Substitutions in an antibody Fv against a colicin D domain-containing protein

The target is a colicin D domain-containing protein from Mycobacteriales.

Target sequence, possibly a single domain of the protein: MIDEVPLQTDLRQIEEKYSQHAEDFGVTDPRGRAGFGNFDRALKQFVDDPATMHIQGTFRGQPAILNYNPDSGLCVIQKPDGTFISGWKLSPEQTHNVLTRGSL

Starting Fv, with VH and VL each numbered sequentially: VH: QVQLVESGGGVVQPGRSLRLSCAASGFTSRNPLMHWVRQAPGKGLEWVALIIDERDLTYYADSVKGRFTISRDNSKNTVYLQVNTLRAEDTALYYCARLNPRLRNGVLNGLGYWGQGTLVTVSS VL: QSVLTQPPSVSAAPGQMVTISCSGSSSNIGRKGASWYQHLPGTAPKLLIYDNNKRPSGIPDRFSGSKSGTSVTLGITGLQTGDEADYYCGTGGSDIPAVVFGGGTKLTVL

Modelled complex:
Amino acid sequence: MIDEVPLQTDLRQIEEKYSQHAEDFGVTDPRGRAGFGNFDRALKQFVDDPATMHIQGTFRGQPAILNYNPDSGLCVIQKPDGTFISGWKLSPEQTHNVLTRGSL
Amino acid sequence: QVQLVESGGGVVQPGRSLRLSCAASGFTSRNPLMHWVRQAPGKGLEWVALIIDERDLTYYADSVKGRFTISRDNSKNTVYLQVNTLRAEDTALYYCARLNPRLRNGVLNGLGYWGQGTLVTVSS
Amino acid sequence: QSVLTQPPSVSAAPGQMVTISCSGSSSNIGRKGASWYQHLPGTAPKLLIYDNNKRPSGIPDRFSGSKSGTSVTLGITGLQTGDEADYYCGTGGSDIPAVVFGGGTKLTVL
Repeated sequence: MIDEVPLQTDLRQIEEKYSQHAEDFGVTDPRGRAGFGNFDRALKQFVDDPATMHIQGTFRGQPAILNYNPDSGLCVIQKPDGTFISGWKLSPEQTHNVLTRGSL
Repeated sequence: QVQLVESGGGVVQPGRSLRLSCAASGFTSRNPLMHWVRQAPGKGLEWVALIIDERDLTYYADSVKGRFTISRDNSKNTVYLQVNTLRAEDTALYYCARLNPRLRNGVLNGLGYWGQGTLVTVSS
Repeated sequence: QSVLTQPPSVSAAPGQMVTISCSGSSSNIGRKGASWYQHLPGTAPKLLIYDNNKRPSGIPDRFSGSKSGTSVTLGITGLQTGDEADYYCGTGGSDIPAVVFGGGTKLTVL
């Protein structure tokens, strides 16, 4: 039984989140086509990592999947349909909220 | 093969201390969430403590707060439970347990991996 | 203490079926769902059911789970003498990411 929801990205959302968050995922390329591709791949590899938890929860009050990895403290957020929303390294307070009530 | 092995239990007098160890092997994650769960003789399972490795986030049951300390040594893939000021009611088989992150939606409360337990007996 | 309520014992004959209930609240089972564990004395507890009704790999389909509101139920069909064990439900803690266990149910196979 497979209950993974593939991360679906589009270029506009990748571009929008790149400057703010790509470095959290190890992507330090200059802003541009190569950097956006590397960020997209890093996000998908992150969600597929065996250590990443896939938490059914909410983001800003809306249903979401919170893909949290305790090794890195990183989280990638997607809609229930898989659509990439954002991702970053969680604060201790955000980590607490994710692990107790499944919310960001 | 994934394995958790507890050690460090023993027979001790009230007020004394022990350090319990949970050695992990075969996991792909270096810094897993690790729980301690105990079972006193004739009783049910009782959650005791949790460590979330990356940031030293720790949580304790009220019954052990201030007396027990969970910690880790990443170089040994080992989580510790320092059990201080032991009381008769702390007599129990102590398990370490871990979530399986690939089990969707149950990951917050689905403890998929358990060790064999280490026995702590507190008696005078 | 036991914020999750289970019957202390249940029994049935080999080949029959049994259910074990676990009642919680909106803040635990209602929001977070539940898991079930089989515990044979002298062994480690074993996860049978997670996320109310899902089986980990290696758990036979004669073990099933369901949720109704703030309660969950473990079903065991085709009972075998090896199923004689203690069974615990578990859920997430309200204020901390603990696992909160029910008091346990002893299953006797007669």

All structures and binding outcomes here are computed predictions, with no experimental measurement behind them.

1. The first design carries VH N105→G in CDR-H3, and computed binding goes up. Asparagine rests against target Q56 and hydrogen-bonds to it, whereas glycine forms backbone-to-backbone hydrogen bonds with target H54 and Q56. Removing the side chain probably lets the loop come close enough to pair with this strand. The design becomes the current lead.

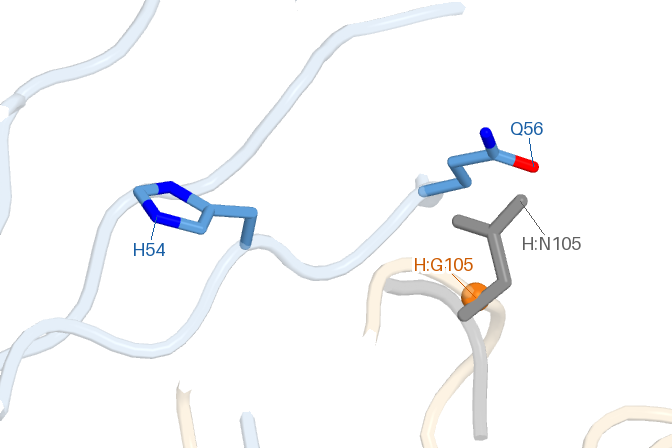
VH N105→G beside target H54 and Q56, with the old side chain in gray, the new one in orange and target residues in blue. Only one of the repeated predictions is pictured each time, with dashes for its possible hydrogen bonds; only those that persist from model to model count as bonds in the text.

2. With VH R104→Y, also in CDR-H3, computed binding goes down. Arginine lies against target D3, E4 and H54, while tyrosine keeps only H54. A flexible, positive side chain may suit this acidic N-terminal stretch better than a neutral ring. The lead is unchanged.

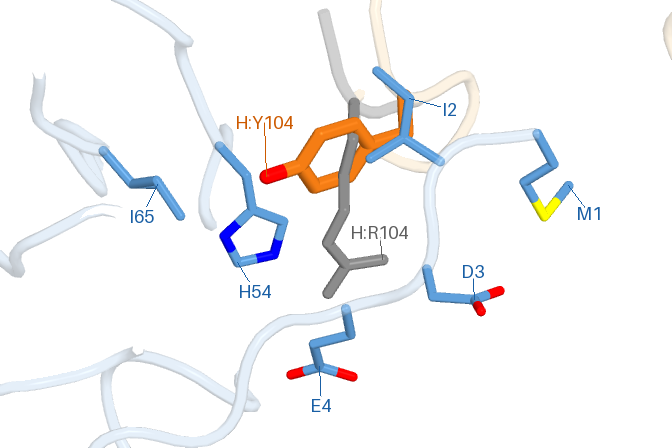
VH R104→Y with target D3, E4 and H54.

3. The framework substitution VL Y50→A sends computed binding down. Neither side chain makes a lasting contact with the target, but the pose moves and VH P101 leaves target M53. The large ring may therefore act indirectly, perhaps by supporting CDR-H3. Tyrosine stays.

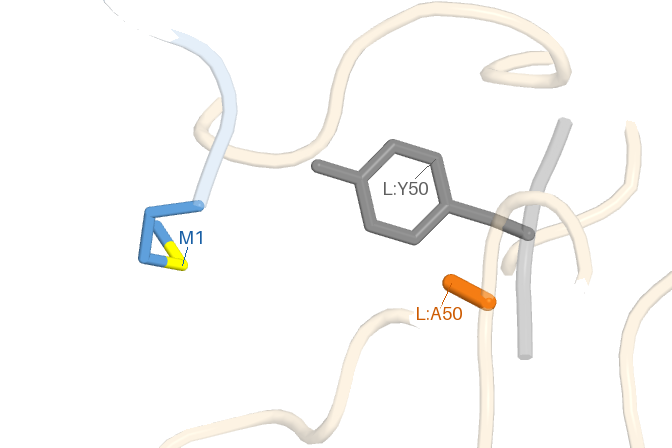
VL Y50→A near target M1.

4. This design combines VH Y59→F in CDR-H2 with VL Y50→M and VL D51→L in CDR-L2, and computed binding goes down sharply. In the lead, VH Y59 hydrogen-bonds to target H96, VL D51 grazes target Q56, and VL Y50 has no regular partner. Phenylalanine lacks the hydroxyl for that hydrogen bond, but the new complex cannot be modelled reliably, so its contacts and the cause of the drop are uncertain. None of the three is kept.

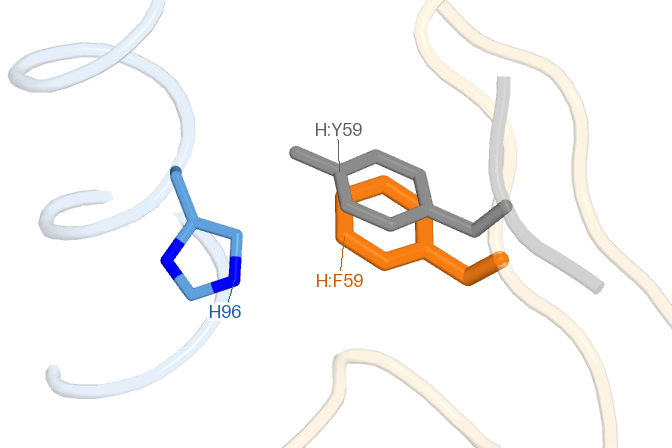
VH Y59→F beside target H96.

5. Computed binding goes down steeply with VH I52→M in CDR-H2. Methionine meets target L99 just as isoleucine does, yet VH L33 loses target P70 and VH L57 loses target P92. The longer, unbranched chain seems to disturb the nonpolar packing around it, and the lead retains isoleucine.

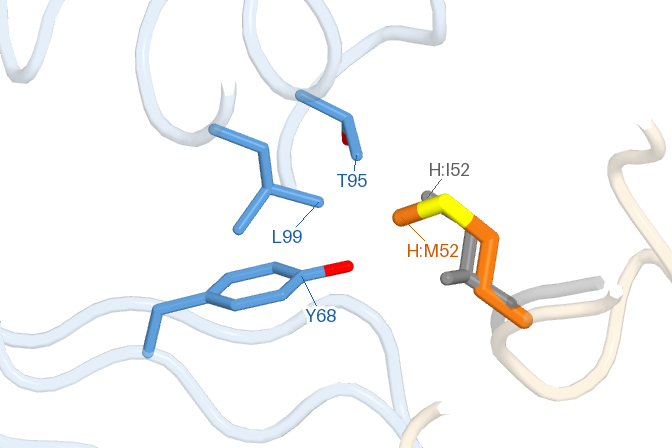
VH I52→M with target Y68, T95 and L99.

6. Pairing VH R102→Y in CDR-H3 with VL D95→N in CDR-L3 takes computed binding far down. Tyrosine preserves the contact with target P50 but not arginine's hydrogen bonds to target H54 and the backbone of target D49. VH P101 also leaves target M53, and VH R104 leaves target E4. The backbone hydrogen bond from VL position 95 to target H96 survives, so the visible damage is in CDR-H3, although neither substitution is tested alone. Both are discarded.

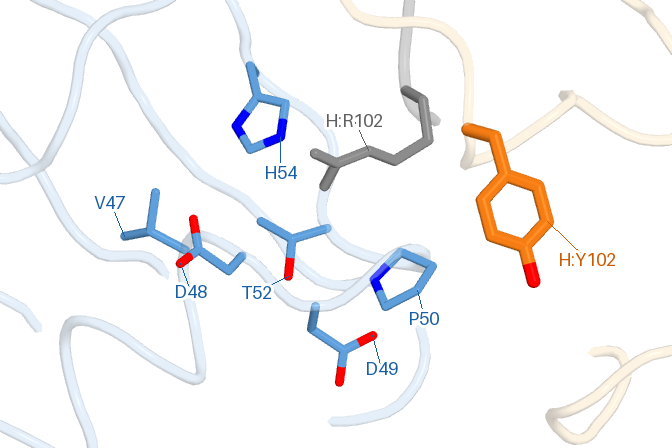
VH R102→Y with target D49, P50 and H54.

7. The next design has VH P32→F in CDR-H1, VH R104→Q and VL K54→V in CDR-L2, and computed binding goes down by a wide margin. Phenylalanine adds target D71 to proline's contact with target P70. Glutamine hydrogen-bonds to the backbone of target D3 but gives up target E4 and H54. Valine cannot form lysine's salt bridge to target D3, and VH P101 loses target A51. Removing positive charge near the acidic N-terminus is a plausible cause, though replacing a rigid proline could also matter. The lead stands.

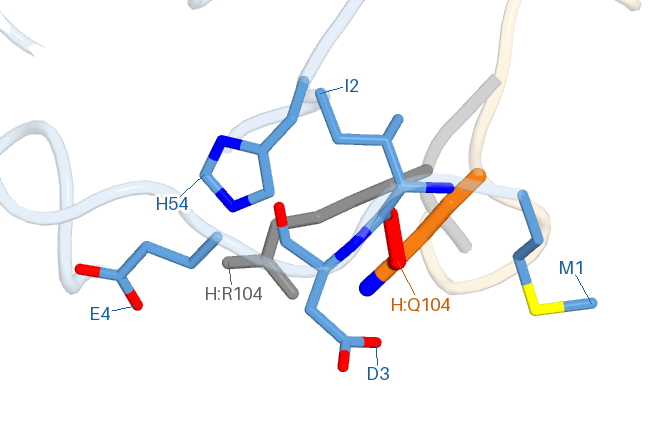
VH R104→Q with target D3, E4 and H54.

8. When VH D53→S in CDR-H2, VH V107→I in CDR-H3 and VL Y50→W are made together, computed binding goes up. Isoleucine extends valine's contact with target R101 to target T100 and G102. Serine gives up aspartate's hydrogen bond to target Y68 and its contact with target P70, while VH I52 and R55 now settle against target T95. Tryptophan, like tyrosine, has no persistent target partner. Closer packing along the target's C-terminal helix may outweigh the lost hydrogen bond, but the credit cannot be divided. All three enter the current lead.

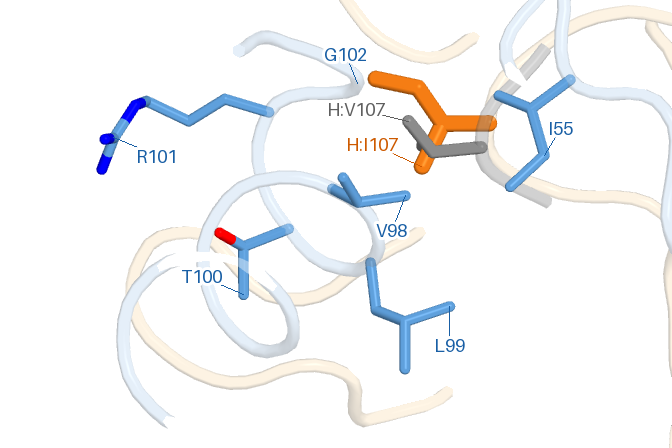
VH V107→I with target T100, R101 and G102.

9. The reversions VH S53→D, VH G105→N and VH I107→V restore the starting VH, and computed binding goes down markedly. Aspartate engages target Y68, P70 and G73, and asparagine trades glycine's backbone pairing for a hydrogen bond to target Q56. Valine only brushes target M53, I55 and L99. VH E54 and R55 gain hydrogen bonds to target D71 and T95, but packing against target T95, H96 and T100 to G102 is lost. The added polar contacts apparently do not compensate, and VL W50 alone does not sustain the earlier gains. The reversions are rejected.

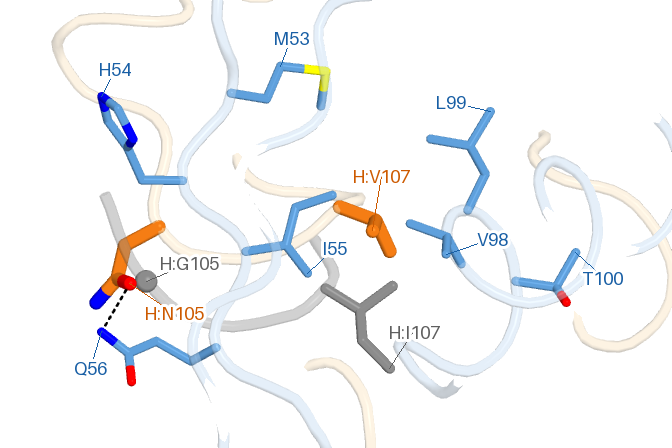
VH I107→V and VH G105→N with target M53, H54, I55, Q56 and L99.

10. Computed binding goes up with VH L99→V in CDR-H3 and VL S94→V in CDR-L3. VH V99 sits against target M53, which leucine only skims, and VL V94 lightly touches target T100, where serine has no stable contact. Compact, branched side chains may fit these spots more snugly, though either substitution could be responsible. This design is now the current lead.

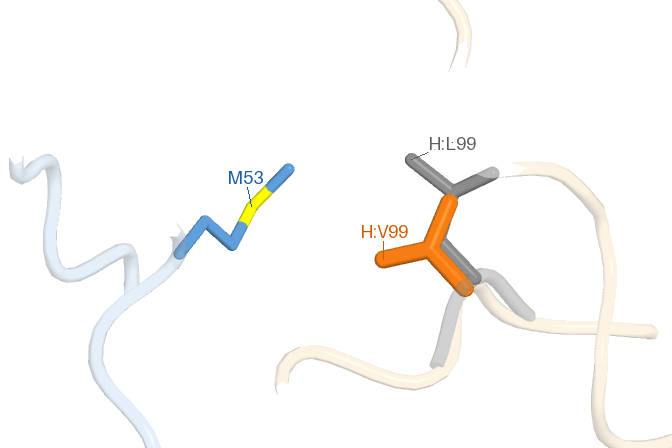
VH L99→V beside target M53.

11. VL G93→D in CDR-L3 drives computed binding far down. Neither residue holds a contact with the target, yet VH R30 loses its backbone hydrogen bond to target D71, and VH R55 lifts off target P92 and T95. Local contacts do not explain this; a charged side chain may distort a loop that needs glycine. Glycine remains.

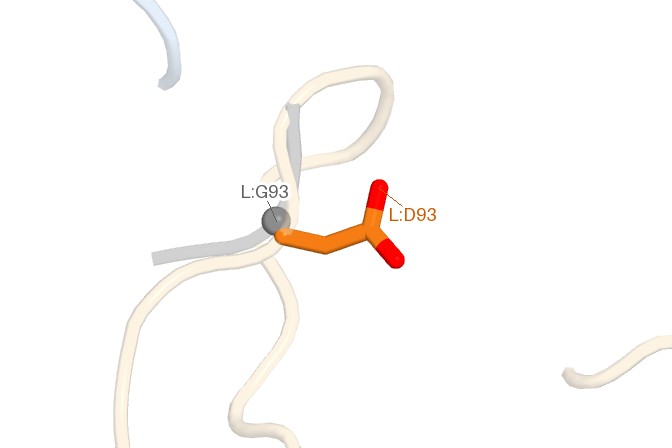
VL G93→D, with no target residue near enough to be drawn.

12. For VH R55→D in CDR-H2 with VH L108→I in CDR-H3, computed binding goes down. Arginine lies across target P92 and T95 and hydrogen-bonds to the backbone of target L90, despite the nearby positive charge of target K89. Aspartate makes none of these contacts, and the salt bridge from VH E54 to target K89 also disappears. Neither residue at VH 108 engages the target consistently here. Arginine's reach appears to matter more than charge matching with target K89. The pair is dropped.

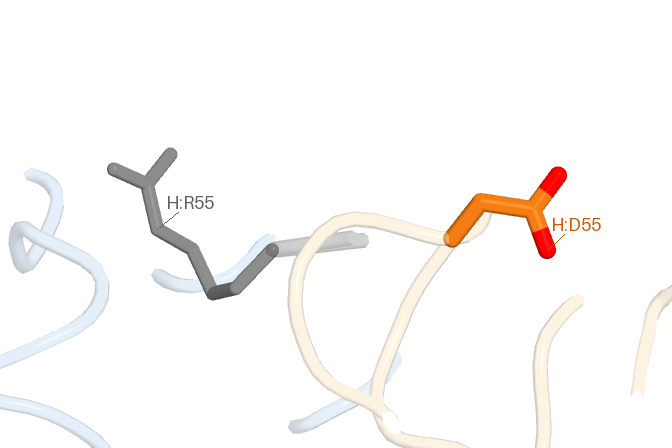
VH R55→D, with the old binder laid onto the new pose and no target residue near enough to be drawn.

13. With VH L33→W in CDR-H1, computed binding goes down substantially. Tryptophan touches the same target residues as leucine, namely M53, P70 and L99. However, VH R30 and N31 lose their backbone hydrogen bonds to target D71, and VH I52 loses target T95. The bulky ring probably props the neighbouring loops away from the surface. Leucine is retained.

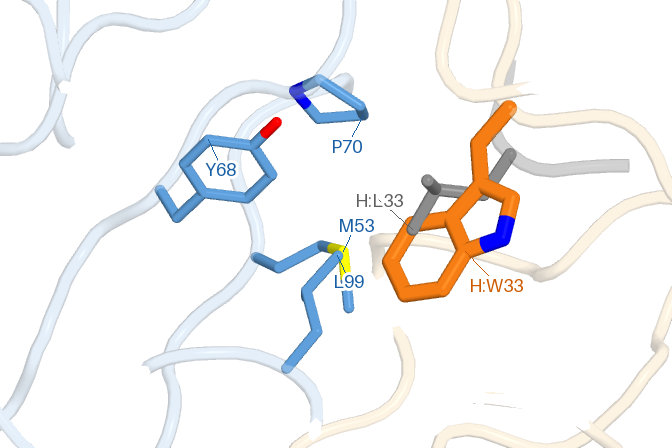
VH L33→W with target M53, Y68, P70 and L99.

14. Combining VH L33→M with VH R104→Y leaves computed binding about level. Methionine keeps target P70 and L99 but not M53, and its slimmer shape spares the hydrogen bonds to target D71. Tyrosine lies against target I2 and H54, giving up target E4 and arginine's hydrogen bond to H54, while VH G105 loses its backbone pairing. VL R31 moves away from the like-charged target R101, which may offset these losses. The lead does not change.

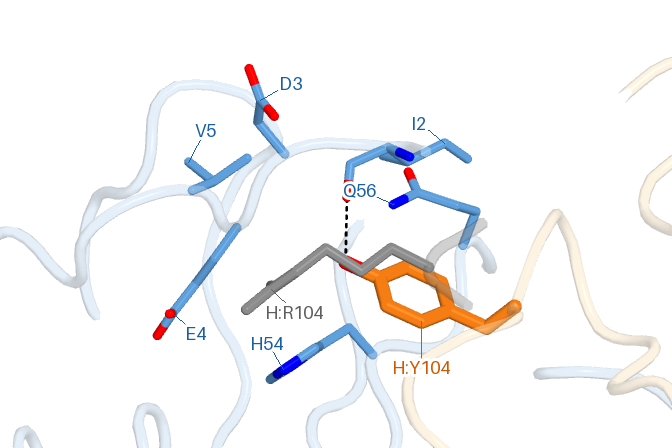
VH R104→Y with target I2, E4 and H54.

15. VH L103→F in CDR-H3, together with VH R104→Y, also leaves computed binding essentially unchanged. Phenylalanine grazes target I2, where leucine has no regular partner, and VL W50 now rests against that residue too. Tyrosine keeps only a faint contact with target H54, and VL R31 again parts from target R101. The cost of tyrosine in design 2 thus seems to depend on context, with new packing or reduced repulsion perhaps balancing it here. Neither substitution is adopted.

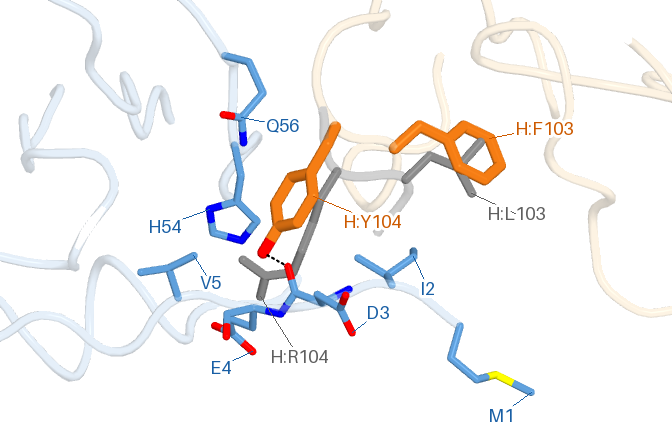
VH R104→Y and VH L103→F with target I2, E4 and H54.

16. Three CDR-H2 substitutions, VH E54→Y, VH R55→E and VH L57→R, bring computed binding down heavily. Tyrosine stays against target S72 and G73 and gains a backbone hydrogen bond with target P70, but touches target K89 without a salt bridge. Glutamate only skims target P92, and the new arginine keeps P92 while losing target T95. VH P32 and I52 gain contacts around target P70, whereas VH S29, R30 and N31 lose their hydrogen bonds to target D71. Disruption of both loops probably outweighs the new packing, and the lead is kept.

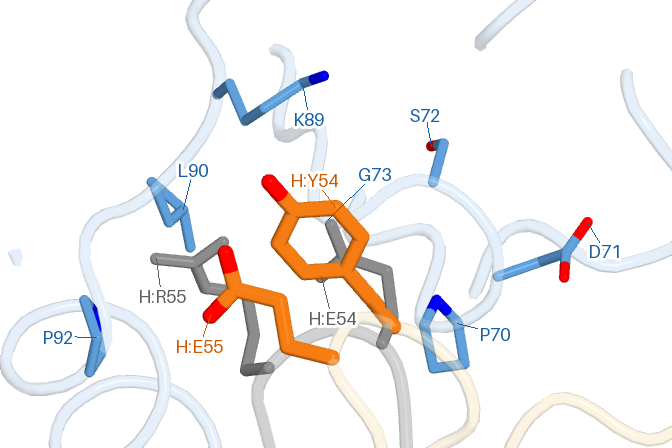
VH E54→Y and VH R55→E with target P70, S72, G73, K89 and P92.

17. Computed binding goes down when VH R55→G accompanies VH G105→N. Glycine abandons arginine's contacts with target L90, P92 and T95, while asparagine replaces the backbone pairing at target H54 with a hydrogen bond to target Q56. VH L33, I52 and E54 also lose target M53, T95 and S72, respectively. The result agrees with designs 1 and 12, though it does not separate the two effects. Neither is carried forward.

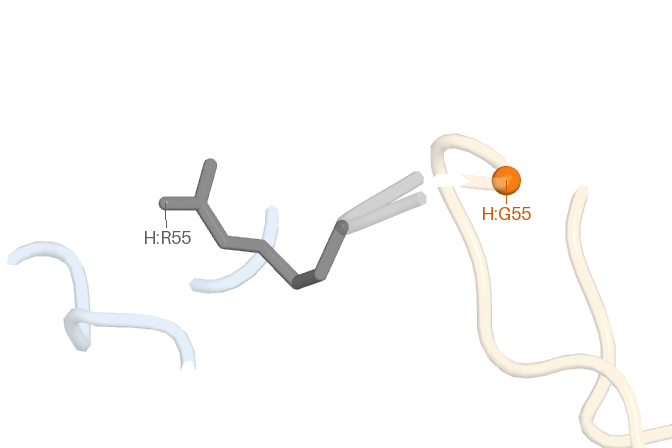
VH R55→G, with the old binder laid onto the new pose and no target residue near enough to be drawn.

18. With VH P101→V in CDR-H3, plus VL K54→F and VL R55→F in CDR-L2, computed binding goes down. Valine preserves proline's contacts with target A51 and M53. Neither phenylalanine engages the target, and lysine's slight contact with target Q56 vanishes. VH R104 and G105 lose their hydrogen bonds to target H54, and VL R31 leaves target R101. Proline may hold CDR-H3 in shape for strand pairing, although the VL substitutions could contribute. The lead stays.

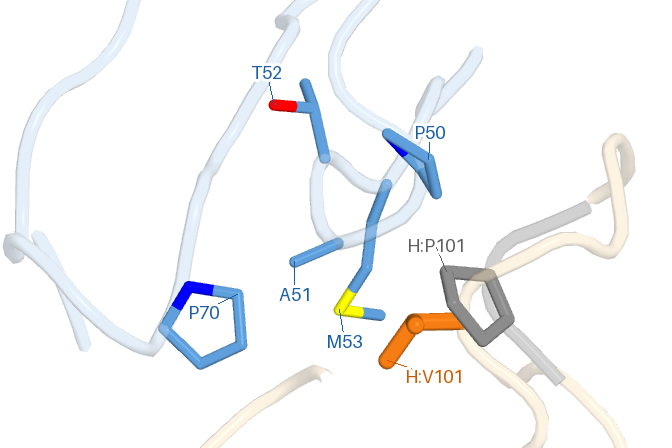
VH P101→V with target P50, A51 and M53.

The best design overall is design 10, which differs from the start by VH D53→S, L99→V, N105→G and V107→I, and by VL Y50→W and S94→V. Its computed binding is far above that of the starting Fv, and its interface is predicted with confidence.

Its sequences are: VH: QVQLVESGGGVVQPGRSLRLSCAASGFTSRNPLMHWVRQAPGKGLEWVALIISERDLTYYADSVKGRFTISRDNSKNTVYLQVNTLRAEDTALYYCARVNPRLRGGILNGLGYWGQGTLVTVSS VL: QSVLTQPPSVSAAPGQMVTISCSGSSSNIGRKGASWYQHLPGTAPKLLIWDNNKRPSGIPDRFSGSKSGTSVTLGITGLQTGDEADYYCGTGGVDIPAVVFGGGTKLTVL

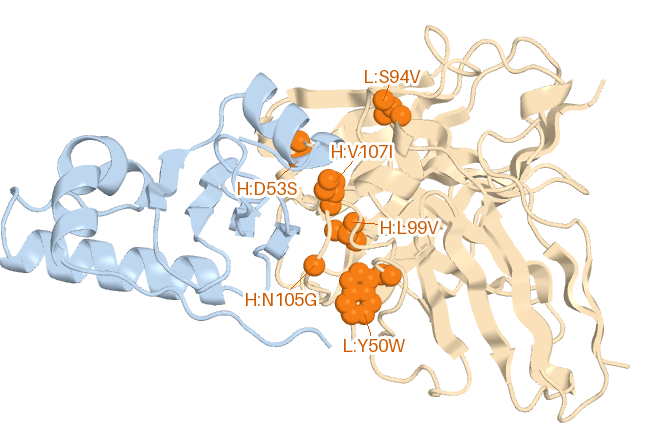
The final complex, with the target in pale blue, the binder in pale orange and the side chains that differ from the start as orange spheres.

For this target, the predictions favor close backbone approach supported by moderately sized nonpolar side chains. Glycine at VH 105 allows pairing with the strand at target H54, and VH S29, R30 and N31 hydrogen-bond to target D71. VH L33, I52, V99 and P101 cover the patch around target M53, P70 and L99. VH I107 and VL P97 follow target L99 to G102, although the benefits of VH I107 and V99 are seen only in combinations.

Around this core, the predictions favor a long arginine at VH 55 reaching target L90, P92 and T95, with leucine beside it at VH 57. Glutamate at VH 54 pairs with target K89, and tyrosine at VH 59 hydrogen-bonds to target H96. Arginine suits VH 104 near target E4 and H54, though tyrosine is tolerated in some combinations. Away from direct contact, they favor a large aromatic residue at VL 50 and glycine at VL 93.

The predictions disfavor tryptophan at VH 33, methionine at VH 52, asparagine at VH 105, alanine at VL 50 and aspartate at VL 93, along with combinations that shorten or acidify VH 55. A substitution that keeps its own contacts can still lower computed binding, apparently by loosening those of its neighbours.